The target is a DUF433 domain-containing protein from Cyanophyceae.

Target sequence: MTLAIALEPAPIETDGYGVVRVAKTRVTLDTVVTAFLEGCTPEEIAEQYPSLQLPDIYLVIGYYLRHRADRHESSHHIC

Starting minibinder sequence: MKKLKRLFMYIDKENKKIYVNAIFIDDGELDYYALVVPYDPEKIKNIDEIIKEVVKLLYKEKGLPFSEGSSLSHTEIYLKLN

Folding the sequences together gives this model.
Amino acid sequence: MTLAIALEPAPIETDGYGVVRVAKTRVTLDTVVTAFLEGCTPEEIAEQYPSLQLPDIYLVIGYYLRHRADRHESSHHIC
Amino acid sequence: MKKLKRLFMYIDKENKKIYVNAIFIDDGELDYYALVVPYDPEKIKNIDEIIKEVVKLLYKEKGLPFSEGSSLSHTEIYLKLN
Repeated sequence: MTLAIALEPAPIETDGYGVVRVAKTRVTLDTVVTAFLEGCTPEEIAEQYPSLQLPDIYLVIGYYLRHRADRHESSHHIC
Repeated sequence: MKKLKRLFMYIDKENKKIYVNAIFIDDGELDYYALVVPYDPEKIKNIDEIIKEVVKLLYKEKGLPFSEGSSLSHTEIYLKLN
């Protein structure tokens, strides 16, 4: 039984004001990530923001964490 | 040494995927990691086996040695099944 990693796109969208939203909802990426880093579980985030689906929460947290180094190092001055 | 502190797992049997968010700790500093893992629910039905295989994969991805006796002993595990 060998598990493998799959790549899955995060359900995020940037609006006309540059705000990154999750799964076409009003909930922002920053909102989800901040809650997670402050100690909320993904399940607690789903309860607080019922417009979000649990898989989407896991994906956006994963996306942010995987791209944190890229944004901090390379894209900070470009955007 | 860096060690897995918290593991969040959402096991989605219907879509045959496991969503994983992990927090490692090293001398008080937190390091976050995430995986999406396809699995065959007809081949793996034991939850403890799933947890063990996911943890082994996490340690491998971080380049850390895995030990069945110690790598899980102080890990907080949060599990949700669909």

All structures and outcomes here are computed rather than measured, so the effects are plausible predictions that remain untested.

The first candidate changes binder Tyr32 to Trp, Tyr33 to Asp, Val36 to Trp and Glu53 to Met. Tyr32 rests on target Phe36, Leu37 and Leu65, and Tyr33 grazes target Leu65 and Arg66. Val36 shares a backbone hydrogen bond with target Ala6, while Glu53 lies against target Leu3. The modelled interaction gets weaker. No reliable binding arrangement emerges, so contacts cannot identify the cause.

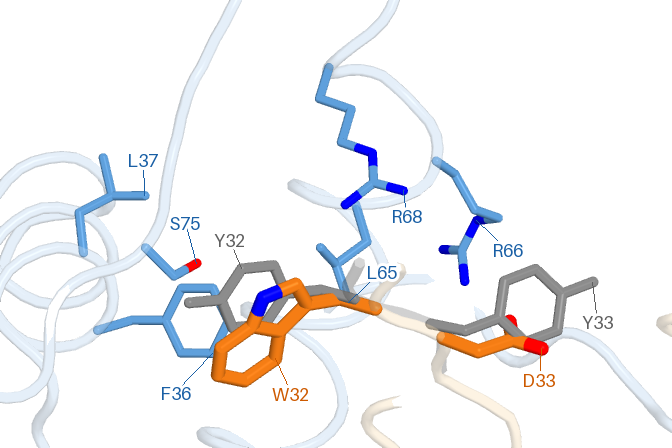
Tyr32 to Trp and Tyr33 to Asp, with old side chains gray, new ones orange, and target residues including Phe36, Leu37, Leu65 and Arg66 blue. These views use one predicted model apiece and draw its polar contacts as dashes; a bond that most other predictions lack is treated as absent in the text.

Again from the starting design, Tyr33 goes to Thr and Glu49 to Arg. Tyr33 only brushes target Leu65 and Arg66, and Glu49 has no lasting contact. The prediction is essentially unchanged. Thr33 skims target Leu65 and Arg49 skims target Met1, suggesting that both positions are peripheral. Neither substitution is kept.

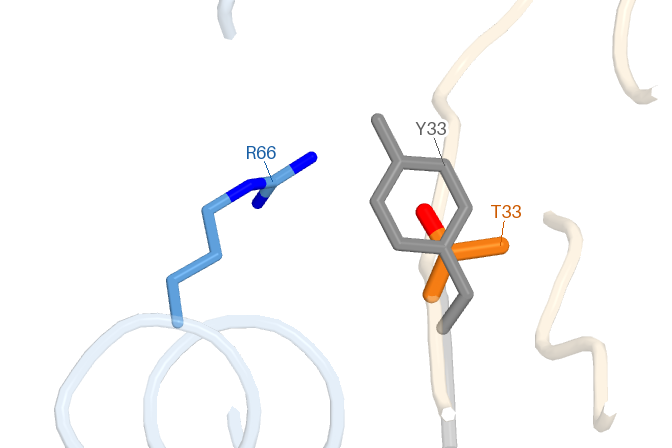
Tyr33 to Thr, shown with target Arg66.

Glu53 to Gln and Lys80 to Leu replace binder residues that lie against target Leu3 and Glu43, respectively. This candidate comes out behind in the prediction, and its placement on the target is uncertain. Removing a positive charge beside target Glu43 may contribute, but the two substitutions cannot be separated.

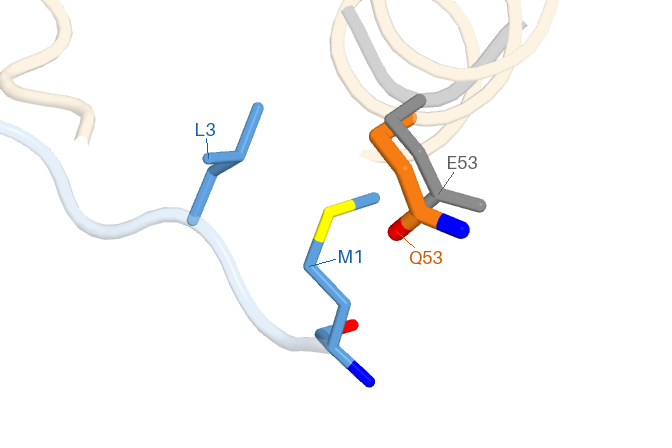
Glu53 to Gln, shown with target Met1 and Leu3.

Next come Phe8 to Leu and Tyr19 to Val, in the binder's first and second strands. Phe8 sits against target Phe36, Thr41, Pro42 and Tyr58, and Tyr19 covers target Pro55, Tyr58 and Leu59. The modelled interaction weakens, leaving no dependable pose. The smaller side chains probably cannot cover this largely nonpolar surface as the rings do.

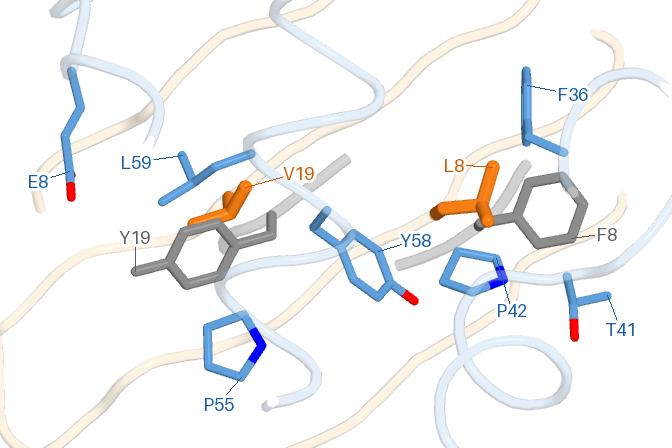
Phe8 to Leu and Tyr19 to Val, with target Phe36, Pro42, Pro55, Tyr58 and Leu59.

Another candidate combines Tyr10 to Leu, Lys17 to Arg, Gly69 to Glu and His74 to Tyr. Tyr10 contacts target Leu54, Pro55 and Tyr58, and Lys17 forms a salt bridge with target Glu8. The other two, in the binder's second helix, make no regular target contact. The combination comes out ahead in the prediction and becomes the working design. Leu10 keeps the same partners and Arg17 keeps the salt bridge, while Glu69 and Tyr74 stay off the interface and binder Lys43 leaves target Met1. Leucine may suit the nonpolar patch better, though the contacts do not clearly explain the gain.

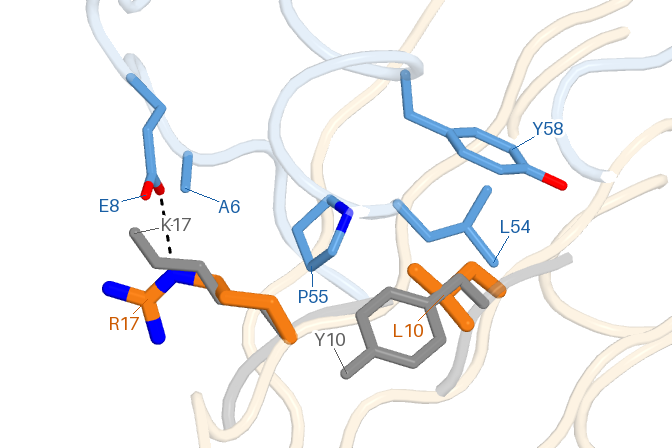
Tyr10 to Leu and Lys17 to Arg, with target Glu8, Leu54, Pro55 and Tyr58.

Asn21 to Ile is paired with Val37 to Ala. Asn21 lies against target Tyr58 and Ile61 and hydrogen-bonds to the Tyr58 backbone, while Val37 touches target Leu3. The modelled interaction gets much stronger, and both substitutions carry forward. Ile21 gives up the hydrogen bond but keeps both neighbors and adds target Phe36. Ala37 only grazes the target, binder Ile18 now meets target Leu3, and binder Ala34 eases off target Gly62. A nonpolar side chain filling a hydrophobic site at position 21 is a likely explanation, although neither change is tested alone.

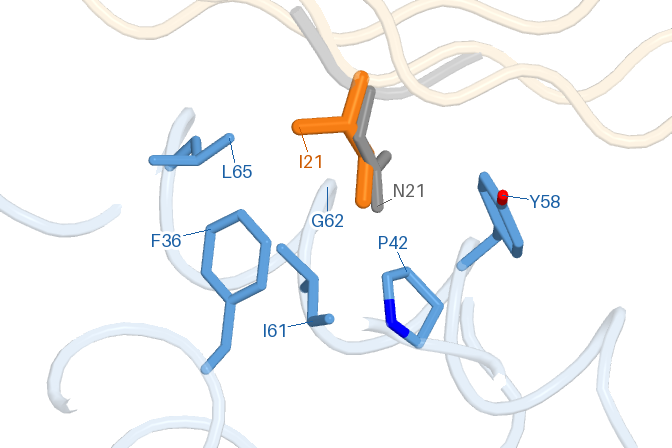
Asn21 to Ile, with target residues including Phe36, Tyr58 and Ile61.

The next substitutions are Asp12 to Ser, Ile18 to Phe, Tyr19 to Lys and Glu53 to Tyr. Asp12 skims target Pro55, Ile18 and Glu53 contact target Leu3, and Tyr19 covers target Pro55, Tyr58 and Leu59. The candidate falls far behind in the prediction and cannot be placed reliably. A charge replacing the Tyr19 ring, or crowding around target Leu3, could be responsible.

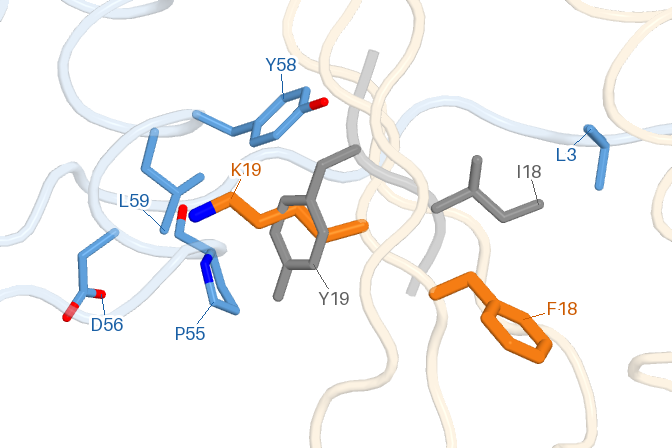
Tyr19 to Lys and Ile18 to Phe, overlaid on the earlier design's pose, with target Leu3, Pro55, Tyr58 and Leu59.

Ile47 to Val, Lys52 to Arg, Glu61 to Ile and Ser67 to Asn come together. Of the old residues, only Glu61 has a steady partner, target Ile5. Predicted binding stays about level, and the working design stands. Ile61 makes only faint contact, binder Leu35 and Leu57 lose target Ile5, and binder Ile18 loses target Leu3. This part of the interface seems to tolerate some loosening.

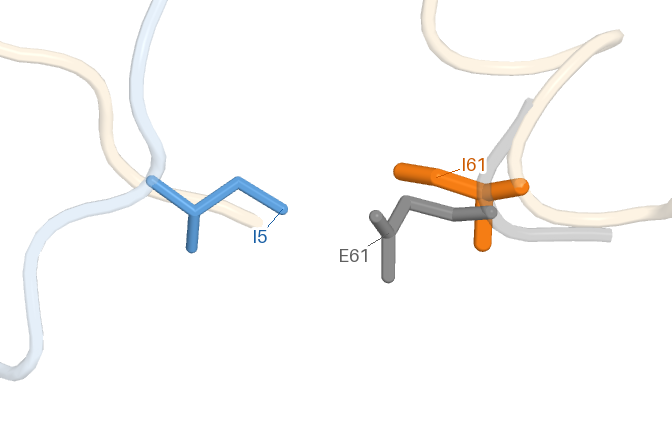
Glu61 to Ile, shown with target Ile5.

The following candidate carries Met9 to Ile, Arg17 to Tyr, Leu35 to Phe and Asn82 to Phe. Met9 and Asn82 graze target Tyr58 and Pro55, respectively, Arg17 pairs with target Glu8, and Leu35 rests on target Ile5. The result is a weaker modelled interaction. Phe82 gains packing on target Leu54 and Pro55, and binder Lys80 gains a salt bridge to target Glu43, but Tyr17 touches target Glu8 without pairing charges. That loss may outweigh the additions.

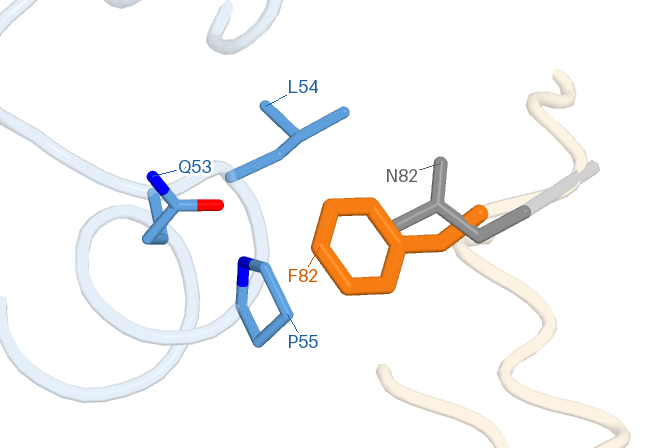
Asn82 to Phe, with target Gln53, Leu54 and Pro55.

Asn15 to Lys, Tyr33 to Leu, Pro38 to Glu and Ser73 to Pro follow. Pro38 sits on target Ala6, Tyr33 brushes target Ile5 and Leu65, and the others have no steady partner. The prediction puts this candidate ahead, and all four substitutions enter the working design. Glu38 forms a backbone hydrogen bond with target Ala4, Lys15 grazes target Glu8, and Leu33 and Pro73 make no lasting contact. Binder Met9 and Tyr19 gain hydrogen bonds to target Tyr58 and Glu8, respectively, while some packing elsewhere is lost. Proline lacks a backbone NH, so replacing it plausibly extends the pairing between the binder's third strand and the target's N-terminal segment, though the effect is not isolated.

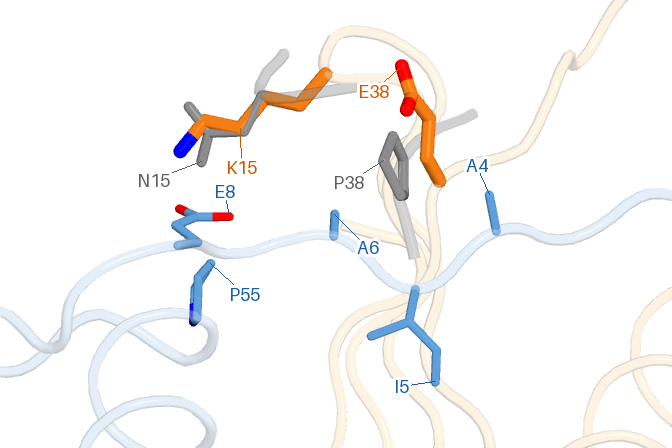
Pro38 to Glu and Asn15 to Lys, with target Ala4, Ile5, Ala6 and Glu8.

Tyr19 to Met joins Ile21 to Val, Ala34 to Gly and Tyr39 to His. Tyr19 bonds to target Glu8 and covers target Pro55, Tyr58 and Leu59, while Ile21 meets target Phe36, Tyr58 and Ile61. Ala34 and Tyr39 touch only lightly. The modelled interaction becomes much weaker. Met19 and Val21 keep the nonpolar partners, but the Glu8 bond disappears, as do the hydrogen bond from binder Met9, the packing of Tyr78 and the salt bridge from Lys80. Smaller side chains may fit less snugly, and glycine may destabilize the strand.

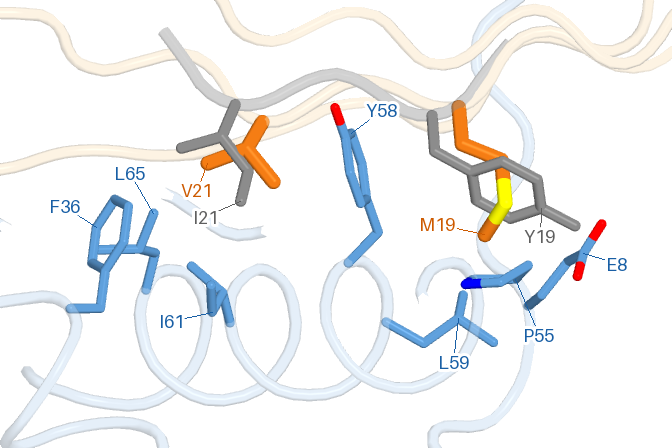
Tyr19 to Met and Ile21 to Val, with target Glu8, Phe36, Tyr58 and Ile61.

Leu10 to Glu and Ala37 to Val alter the residue on target Leu54, Pro55 and Tyr58 and the one now resting on target Leu3. The pair comes out behind in the prediction. Both new side chains keep those partners, although binder Val54 loses target Leu3. A carboxylate against a nonpolar patch is a likely cost, and the valine may also contribute.

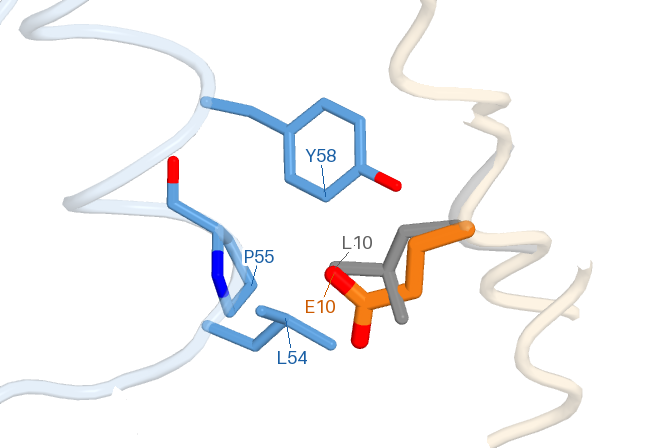
Leu10 to Glu, with target Leu54, Pro55 and Tyr58.

Another set comprises Phe8 to Tyr, Leu10 to Ile, Glu38 to Arg and Leu57 to Tyr. Phe8 and Leu10 cover the patch around target Tyr58, Glu38 bonds to target Ala4, and Leu57 spans target Leu3 and Ile5. Modelled binding weakens sharply. Tyr8 keeps its neighbors and Arg38 keeps the backbone bond, but Ile10 loses target Pro55, Tyr57 loses target Leu3, and binder Tyr19 parts from target Glu8. Altered shapes, and perhaps a buried hydroxyl at position 8, could explain the drop.

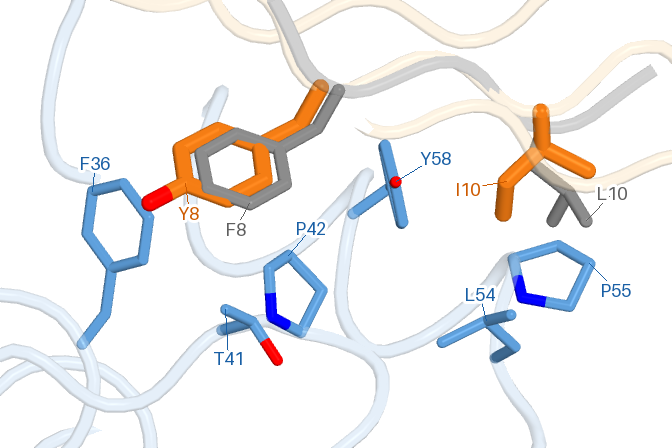
Phe8 to Tyr and Leu10 to Ile, with target Phe36, Pro42, Leu54, Pro55 and Tyr58.

Leu30 to Ile accompanies a repeat of Glu61 to Ile. Leu30 has no regular target contact, and Glu61 lies on target Ile5. The prediction hardly moves, and neither is adopted. Contact with target Ile5 again fades at binder positions 57 and 61, supporting the idea that this packing contributes little.

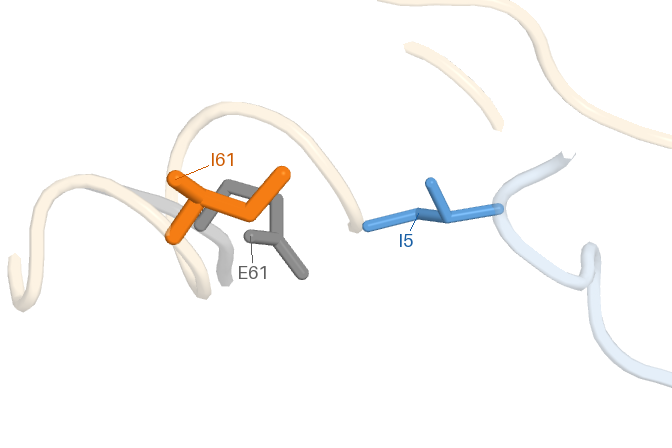
Glu61 to Ile beside target Ile5.

Met9 to Lys, Glu53 to Asp, Tyr78 to Arg and Lys80 to Met come next. The Met9 backbone bonds to target Tyr58, Glu53 touches target Leu3, and Tyr78 rests on target Thr41. Lys80 pairs with target Glu43 and lies along target Leu54. This candidate lands far behind in the prediction. Lys9 and Asp53 preserve their contacts, whereas Arg78 and Met80 disengage, pointing to the binder's fourth strand as a probable source of the loss.

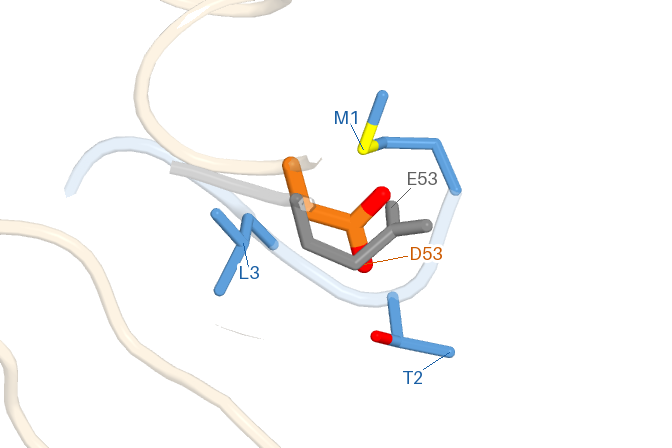
Glu53 to Asp, with target Met1, Thr2 and Leu3.

A further candidate has Lys15 to Met, Tyr19 to Ala, Leu57 to His and Tyr78 to Asn. Lys15 grazes target Glu8, and Tyr19 spans target Glu8, Pro55, Tyr58 and Leu59. Leu57 meets target Leu3 and Ile5, and Tyr78 meets target Thr41. The modelled interaction is far weaker. Ala19 retains only target Tyr58, His57 retains only target Ile5, and Met15 and Asn78 have no steady partner. Losing so much side-chain coverage probably outweighs new packing by binder Ala34 and Leu35.

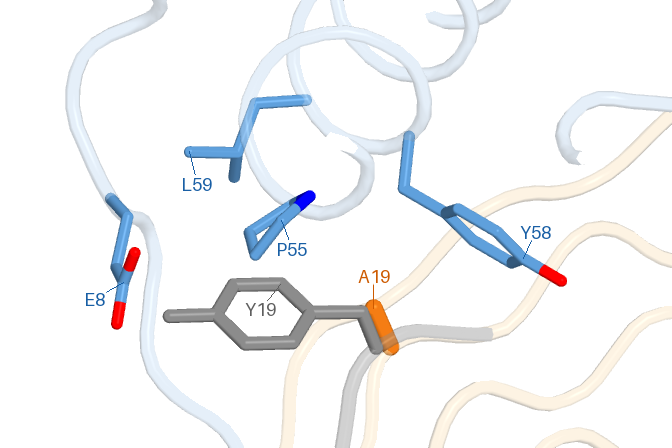
Tyr19 to Ala, with target Glu8, Pro55, Tyr58 and Leu59.

Leu10 to Pro is tried with Ala37 to Val. Leu10 covers target Leu54, Pro55 and Tyr58, and Ala37 touches target Leu3. The prediction places the pair far behind. Pro10 loses target Pro55 and Val37 slips off target Leu3. Nearby, binder Phe8 loses target Phe36, and the Met9 backbone bond breaks. Proline suits a strand poorly and likely distorts this whole stretch.

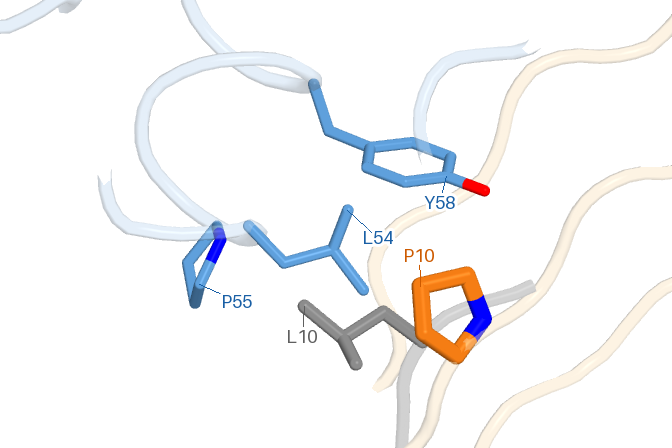
Leu10 to Pro, with target Leu54, Pro55 and Tyr58.

Met9 to Arg comes with Ala34 to His. Met9 bonds through its backbone to target Tyr58, and Ala34 skims target Gly62, Leu65 and Arg66. The modelled interaction gets weaker. Arg9 keeps the bond, and His34 presses on target Gly62 and hydrogen-bonds with target Arg66. However, binder Ile21 loses target Phe36 and Tyr78 loses target Thr41, so the larger histidine may be nudging the sheet out of position.

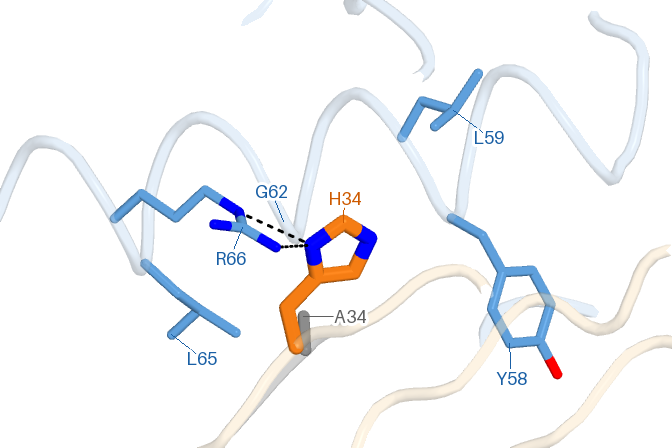
Ala34 to His, with target residues including Gly62, Leu65 and Arg66.

The best design overall is the tenth candidate, which carries Tyr10 to Leu, Asn15 to Lys, Lys17 to Arg, Asn21 to Ile, Tyr33 to Leu, Val37 to Ala, Pro38 to Glu, Gly69 to Glu, Ser73 to Pro and His74 to Tyr. It comes out far ahead of the start in the prediction, with a confidently modelled interface.

Final sequence: MKKLKRLFMLIDKEKKRIYVIAIFIDDGELDYLALVAEYDPEKIKNIDEIIKEVVKLLYKEKGLPFSEESSLPYTEIYLKLN

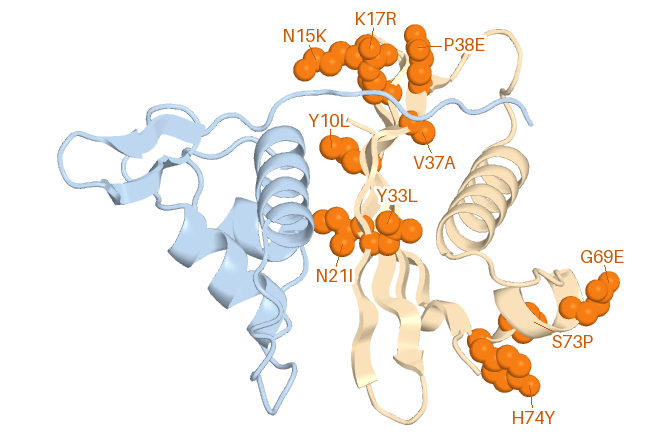
The whole final complex, with the target pale blue, the binder pale orange and side chains that differ from the start as orange spheres.

The predictions favor a binder sheet that covers the hydrophobic surface around target Tyr58: aromatic Phe8 and Tyr19, the latter also bonding to target Glu8, and aliphatic Leu10 and Ile21. Around these, they favor keeping Tyr32 against target Phe36, Leu37 and Leu65, Tyr78 against target Thr41, and positive side chains at binder positions 17 and 80, near target Glu8 and Glu43.

Along the target's N-terminal segment, they favor backbone pairing from binder positions 36 and 38, with a residue other than proline at 38, and Ala37 and Leu57 against target Leu3. Binder positions 33 and 61 appear tolerant.

The predictions argue against charge or proline at binder position 10, losing the ring at 19, shrinking 8 or 21, replacing Ala34 with glycine or histidine, and giving up the contacts at 78 and 80. Because the substitutions come in groups, each of these preferences remains an inference.